The nanobody covered a largely helical surface of ribosome recycling factor from Vibrio, together with the target's N-terminal loop. Its CDR2 and CDR3 loops lay against helices in the middle of the target sequence, while framework residues met the N-terminal loop and a patch nearer the C terminus. All structures and binding effects described here were computed, and none was measured experimentally.

Target sequence: MSVFLYHTGMICIQLPSFIHRIGGEQAKHAKQLAIESGCKLNRIRRSRHWQLEGAIESVMSLLVTLRQSYAEPMAFLIKKIDESLIATQTKPESKVAILERLISNNPDITLTDLMLQTDCTMAEARHARFTSDSF

Starting nanobody sequence: QVQLQESGGGLVQPGGSLRLSCAASGFNFDNYLMSWVRQAPGEGREWVSSIFPLRDLRYYADSVKGRFTIARDNVKNTLYLLMDSLKSDDTAVYYCARRDLRRPGGTYDYWGQGTQVTVSS

Modelled complex:
């Protein structure tokens, strides 16, 4: 069986003055942990700046490892990864926005279908219908 | 024992909507990366969307952004994919899959049996 999987994408996380922030010994350890998770953690061209590169799944696997076992010594790296992952995600839609989009795409959608598809209340479905019809 | 069971597929006209469900059992659902992967006839498997255990971060393939919404309910132990504005290109078997991010270098270790979605004009 042939399997072709599309990754969520690649991410590159900038780590300014990395050695000064976590120390040389911890930077070496972080580089090894990154390799084990399928990431690359390297210094940029004789610079104080480093970067972490990898597929988002690999970077998140590294983040889980760091939080579980290296929370204090790697706090700077954890913070930078967390901030970057939050910034790269698809922003979640509110339930109200999802309901409005469903109605916009199918104006004949029933209140029952809205509730089944979103687990909203009847009141929420009625409100979304009313609001959408006002424009 | 880990089990993943998809449901909610069916035949739908272009522009229509469906919600897929994946009932999970045998593990702590909210600790895993959960994903939807689809396979069209004669093609390899294509990643569709993922939801992560930390902060429920959500990611989508470019082909489905703005049309599909991934969600999970940790009380019901169920993963969802809300699909709208469906196109013929969305016709596929949709699988849910789990990945343990606590295992460095891991891959998807459990897959459901799949549910068929057919979008026909």
């Amino acid at each position: 069986m042939s399997v072709f999987l599309y990754h969520t994408g690649m991410i590159c996380i900038q780590l300014p003055s990395f050695i000064h922030r976590i120390g040389g010994e911890q930077a070496k350890h972080a580089k090894q942990l990154a390799i084990e998770s399928g990431c690359k953690l390297n210094r940029i061209r004789r610079s104080r700046h480093w970067q972490l590169e990898g597929a988002i799944e690999s970077v998140m696997s590294l983040l889980v490892t760091l939080r579980q076992s290296y929370a204090e010594p790697m706090a700077f790296l954890i913070k930078k990864i967390d901030e970057s992952l939050i910034a790269t995600q698809t922003k979640p839609e509110s339930k109200v926005a999802i309901l409005e989009r469903l109605i916009s795409n199918n104006p004949d959608i029933t209140l029952t279908d809205l509730m089944l598809q979103t687990d909203c209340t009847m009141a929420e479905a009625r409100h979304a219908r009313f609001t959408s019809d006002s424009f | 024992q880990v089990q993943l069971q998809e449901s909610g597929g069916g035949l739908v006209q272009p522009g229509g909507s469906l919600r897929l469900s994946c009932a999970a059992s045998g593990f702590n659902f909210d600790n895993y990366l959960m994903s939807w992967v689809r396979q069209a006839p004669g093609e390899g498997r294509e990643w569709v969307s993922s939801i992560f255990p930390l902060r429920d971060l959500r990611y989508y393939a470019d082909s489905v952004k703005g049309r599909f919404t991934i969600a999970r309910d940790n009380v019901k132990n169920t993963l969802y994919l809300l699909m709208d504005s469906l196109k013929s290109d969305d016709t596929a078997v949709y699988y849910c899959a789990r990945r343990d991010l606590r295992r460095p270098g891991g891959t998807y270790d459990y897959w459901g049996q799949g549910t068929q979605v057919t979008v026909s004009s």

Residues were numbered sequentially along each chain, without an antibody numbering scheme. Each variant carried one nanobody mutation and was compared with the running best, initially the starting design.

Leu101Val, in CDR3, was predicted to impair binding. The leucine had rested against target Met60, with its backbone hydrogen-bonded to target Ser61. The variant could not be placed reliably, but the shorter, β-branched valine may have failed to reach the methionine.

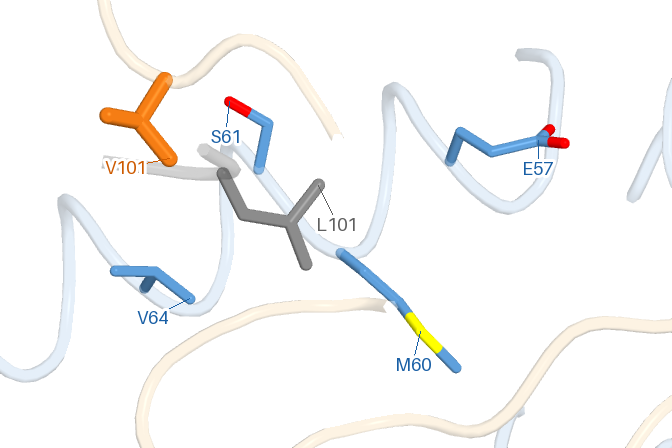
Leu101Val overlaid on the earlier pose near target Met60 and Ser61, with the old side chain gray, the new one orange and target residues blue. These views use one predicted model apiece and draw its polar contacts as dashes; the discussion ignores those that don't recur across predictions.

Arg55Ala, in CDR2, was strongly disfavored by the calculation. The arginine had formed a salt bridge with target Asp82 and leaned on Ile86, despite lying near the target's like-charged Arg67. No dependable binding geometry emerged with alanine, suggesting that those contacts outweighed any relief from repulsion.

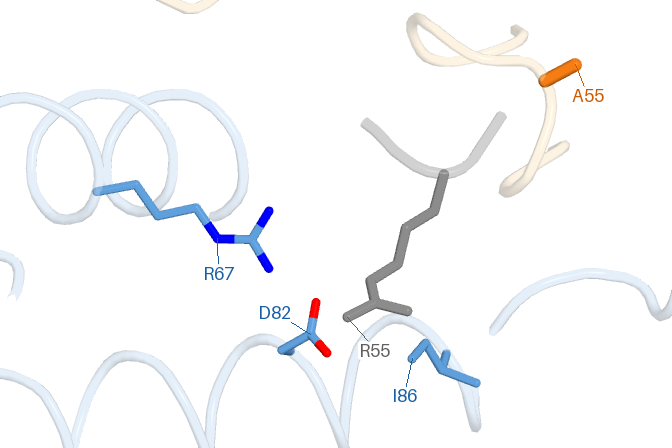
Arg55Ala overlaid on the earlier pose, with target Arg67, Asp82 and Ile86.

Arg99Ser, in CDR3, was predicted to impair binding. Arg99 had lain against target Glu57, and the variant's position on the target was uncertain. Serine probably lacked the reach and complementary charge that suited this acidic neighbor.

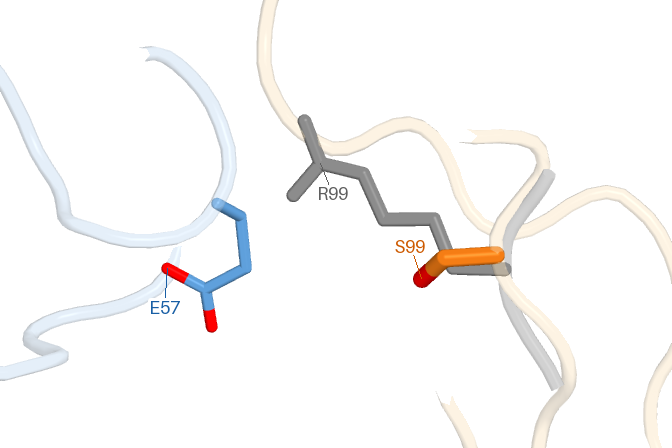
Arg99Ser beside target Glu57.

Phe52Trp, in CDR2, was disfavored by the calculation. The phenyl ring had sat against Ile56, Glu57 and Met60 on a target helix. The larger indole may not have fitted there, although no reliable complex was obtained to show this.

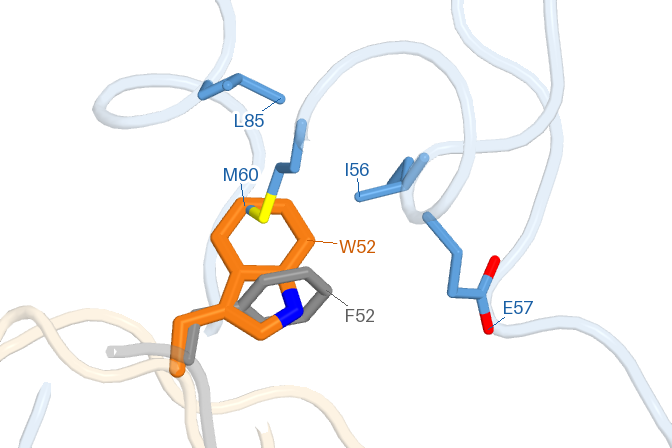
Phe52Trp overlaid on the earlier pose, with target Ile56, Glu57, Met60 and Leu85.

Leu57Ser, also in CDR2, was predicted to impair binding severely. Leucine had contacted target Leu85, Ile86 and Gln89, whereas the serine variant had no well-defined placement. A small polar side chain would be expected to leave this mostly hydrophobic patch uncovered.

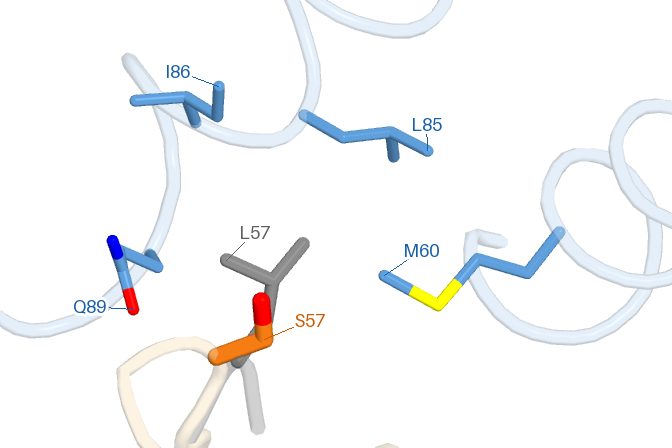
Leu57Ser overlaid on the earlier pose, with target Leu85, Ile86 and Gln89.

Leu57Phe was predicted to improve binding greatly, and the variant replaced the starting design as the running best. Phenylalanine met the same target residues as leucine, Leu85, Ile86 and Gln89, so its broad ring plausibly covered them more fully. Elsewhere, binder Ser17 gained a hydrogen bond to target Gln117 and binder Pro104 came against target Glu36, either of which may have contributed.

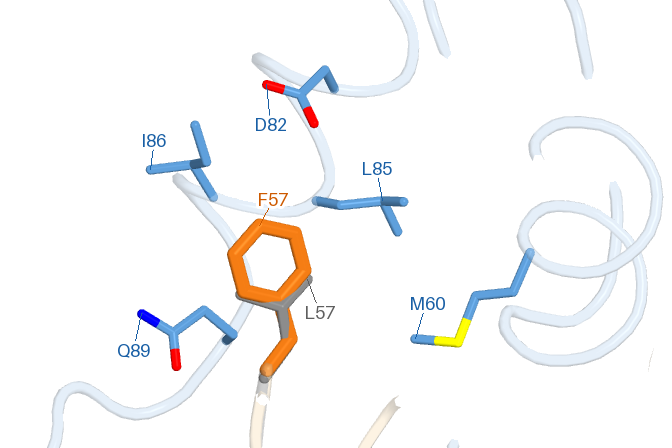
Leu57Phe among target Met60, Leu85, Ile86 and Gln89.

Phe57Met was strongly disfavored by the calculation. Methionine kept the contact with target Gln89 but lost those with Leu85 and Ile86, and binder Pro104 parted from target Glu36. Hydrophobicity alone thus appeared insufficient, perhaps because a slender, flexible chain covered the helix less well than a rigid ring.

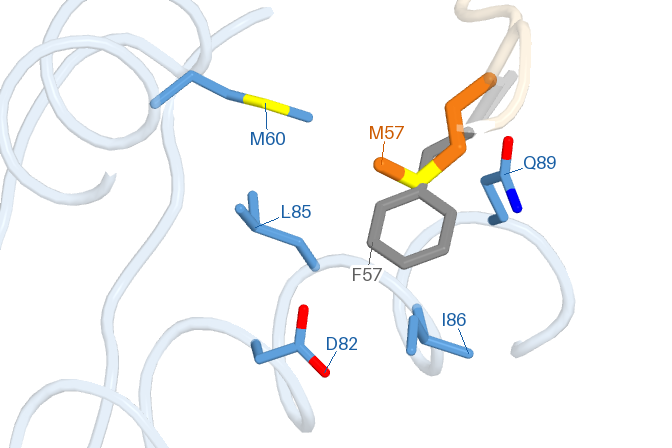
Phe57Met with target Leu85, Ile86 and Gln89.

Gly105Arg, in CDR3, was favored by the calculation, making Leu57Phe/Gly105Arg the running best. Glycine had only grazed target Glu36 and Ser37, arginine only grazed target Ile35 and Glu36, and binder Pro104 lost its contact with that glutamate. These contacts did not explain the gain. Attraction to the acidic side chain was possible, but no salt bridge was seen.

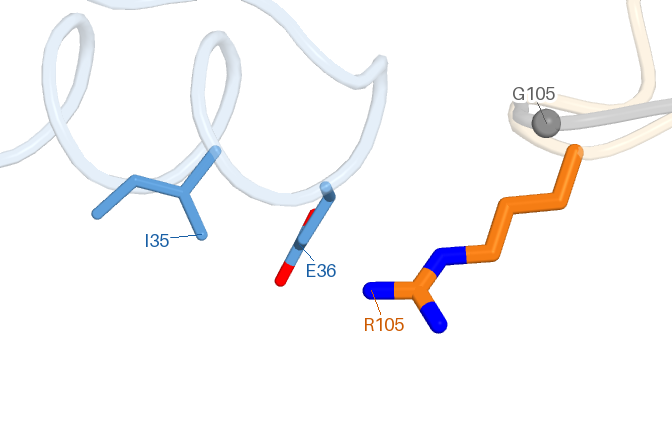
Gly105Arg near target Ile35 and Glu36.

Phe57Tyr was predicted to impair binding. In the running best, Phe57 now reached target Met60 as well as Leu85, Ile86 and Gln89, and tyrosine kept all but Met60. The added hydroxyl may have suited this largely nonpolar site poorly. Contacts gained elsewhere, by binder Leu33 with target Glu57 and by binder Arg58 with target Thr90 and Pro92, did not compensate.

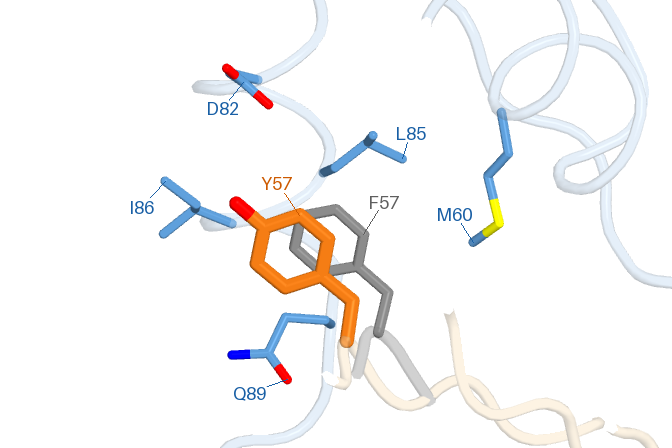
Phe57Tyr with target Met60, Leu85, Ile86 and Gln89.

Leu101Lys was heavily disfavored by the calculation. Leucine had lain against target Met60 and Ser61, with a backbone hydrogen bond to the latter, and the variant yielded no trustworthy arrangement. Taken with the valine result, this suggested that the site required both leucine's reach and its nonpolar tip.

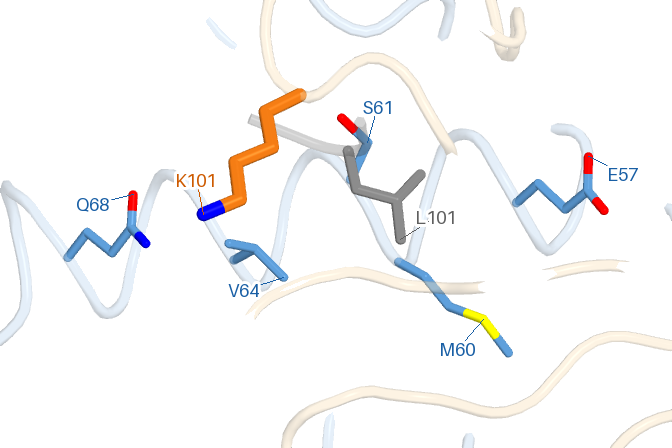
Leu101Lys beside target Met60, Ser61, Val64 and Gln68.

Arg58His, in CDR2, was predicted to impair binding. The backbone of Arg58 had been hydrogen-bonded to target Gln89, whereas histidine rested against Pro92 of the target instead. The new ring contact apparently did not repay the loss of that bond.

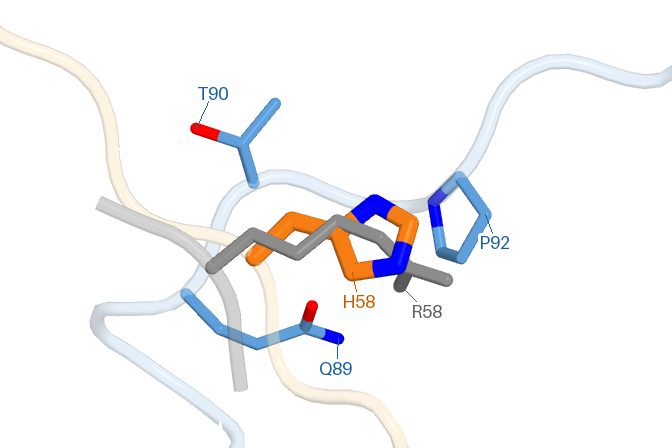
Arg58His alongside target Gln89, Thr90 and Pro92.

Phe57Pro was strongly disfavored by the calculation. It removed the aromatic ring that had spanned target Met60, Leu85, Ile86 and Gln89, and left the binding mode unresolved. Proline offers little reach and restricts the backbone, so it may also have distorted CDR2.

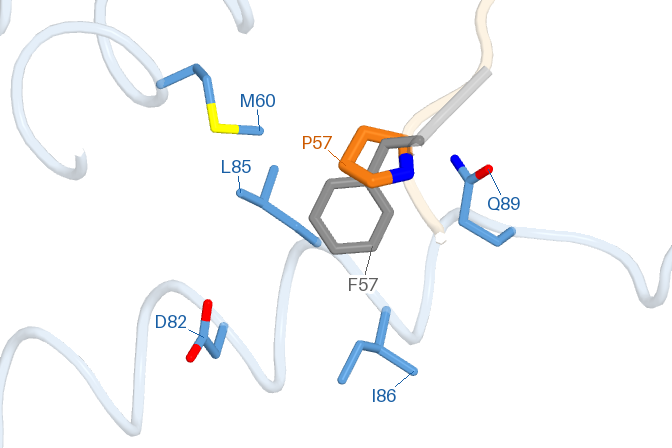
Phe57Pro overlaid on the earlier pose, with target Met60, Leu85, Ile86 and Gln89.

Arg55Gly was predicted to impair binding sharply. Glycine had no side chain to replace the salt bridge to target Asp82 or the contact with Ile86, and the variant could not be positioned with confidence. Because alanine had fared similarly, loss of the arginine was a likelier cause than added flexibility alone.

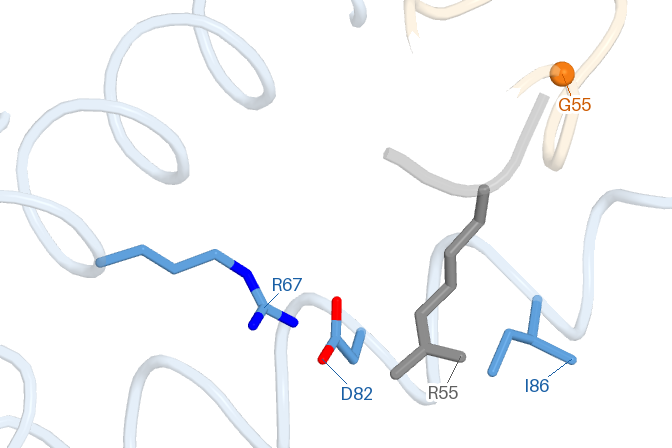
Arg55Gly overlaid on the earlier pose, with target Arg67, Asp82 and Ile86.

Leu54Ile, in CDR2, was disfavored by the calculation. Leucine had contacted target Leu63, and isoleucine added target Met60 and Val64, but binder Ser17 lost its backbone and side-chain hydrogen bonding to target Gln117. Wider local packing may have come at the cost of shifting the framework.

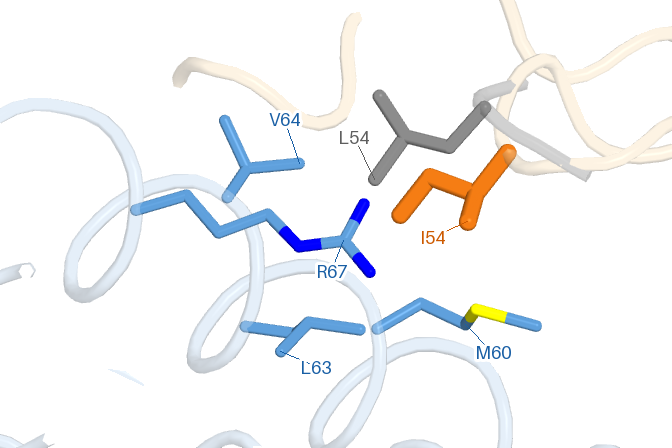
Leu54Ile with target Met60, Leu63, Val64 and Arg67.

Tyr108Trp, in CDR3, was predicted to impair binding greatly. Tyrosine had merely brushed Phe4 and Tyr6 in the target's N-terminal loop, while tryptophan settled against target Val3. Binder Tyr59 gained a hydrogen bond to target Gln89, but binder Ser17 lost one to target Gln117, and binder Asp84 no longer touched target Leu102. The bulkier ring may have altered how the whole nanobody sat.

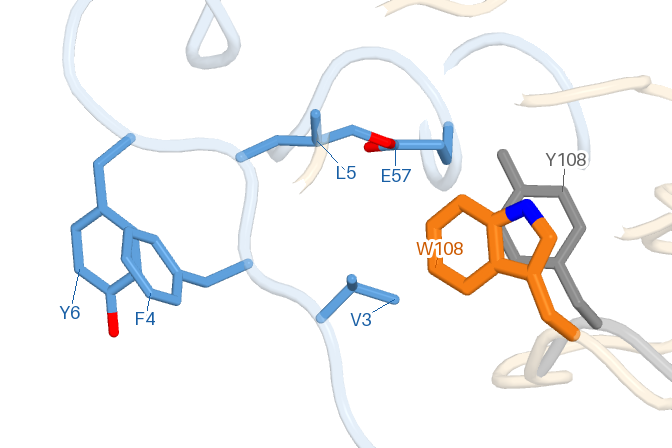
Tyr108Trp near target Val3, Phe4, Leu5 and Tyr6.

The best design overall was Leu57Phe/Gly105Arg. It was strongly favored by the calculation over the starting design, and its interface was modelled with moderate confidence.

Final nanobody sequence: QVQLQESGGGLVQPGGSLRLSCAASGFNFDNYLMSWVRQAPGEGREWVSSIFPLRDFRYYADSVKGRFTIARDNVKNTLYLLMDSLKSDDTAVYYCARRDLRRPRGTYDYWGQGTQVTVSS

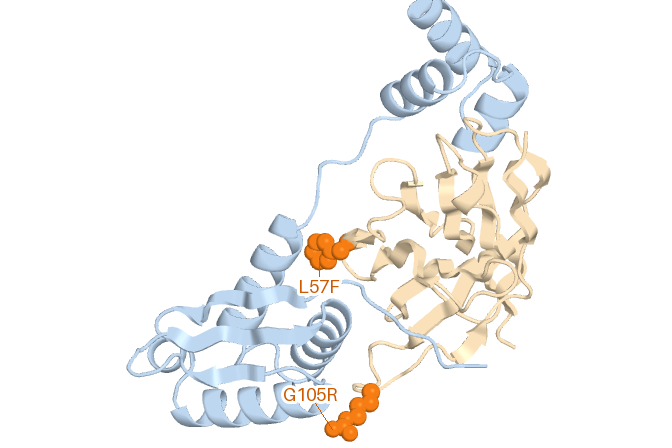
The final complex, with the target pale blue, the binder pale orange and the side chains introduced by Leu57Phe/Gly105Arg as orange spheres.

Against this target, the predictions favored a hydrophobic center flanked by arginines. At binder position 57, phenylalanine over target Met60, Leu85, Ile86 and Gln89 was preferred to leucine, methionine, tyrosine, serine and proline. Binder Phe52, Leu54 and Leu101 supplied nonpolar cover for the target helix bearing Ile56, Met60 and Leu63. Arginine was favored at binder position 55 for its salt bridge to target Asp82, at 99 beside target Glu57, at 58 where the backbone bonded to target Gln89, and, for less clear reasons, at 105.

The modelled interface also drew on framework residues that were never varied: binder Trp47 lay on the target's N-terminal loop, binder Arg19 and Asp84 formed salt bridges with target Asp119 and Arg101, respectively, and binder Ser17 bonded to target Gln117. The predictions argued against small side chains at binder positions 55, 57 and 99, valine or lysine at 101, isoleucine at 54, and tryptophan at 52 or 108. Added local contacts were not in themselves a sign of better predicted binding, particularly when framework hydrogen bonds were lost.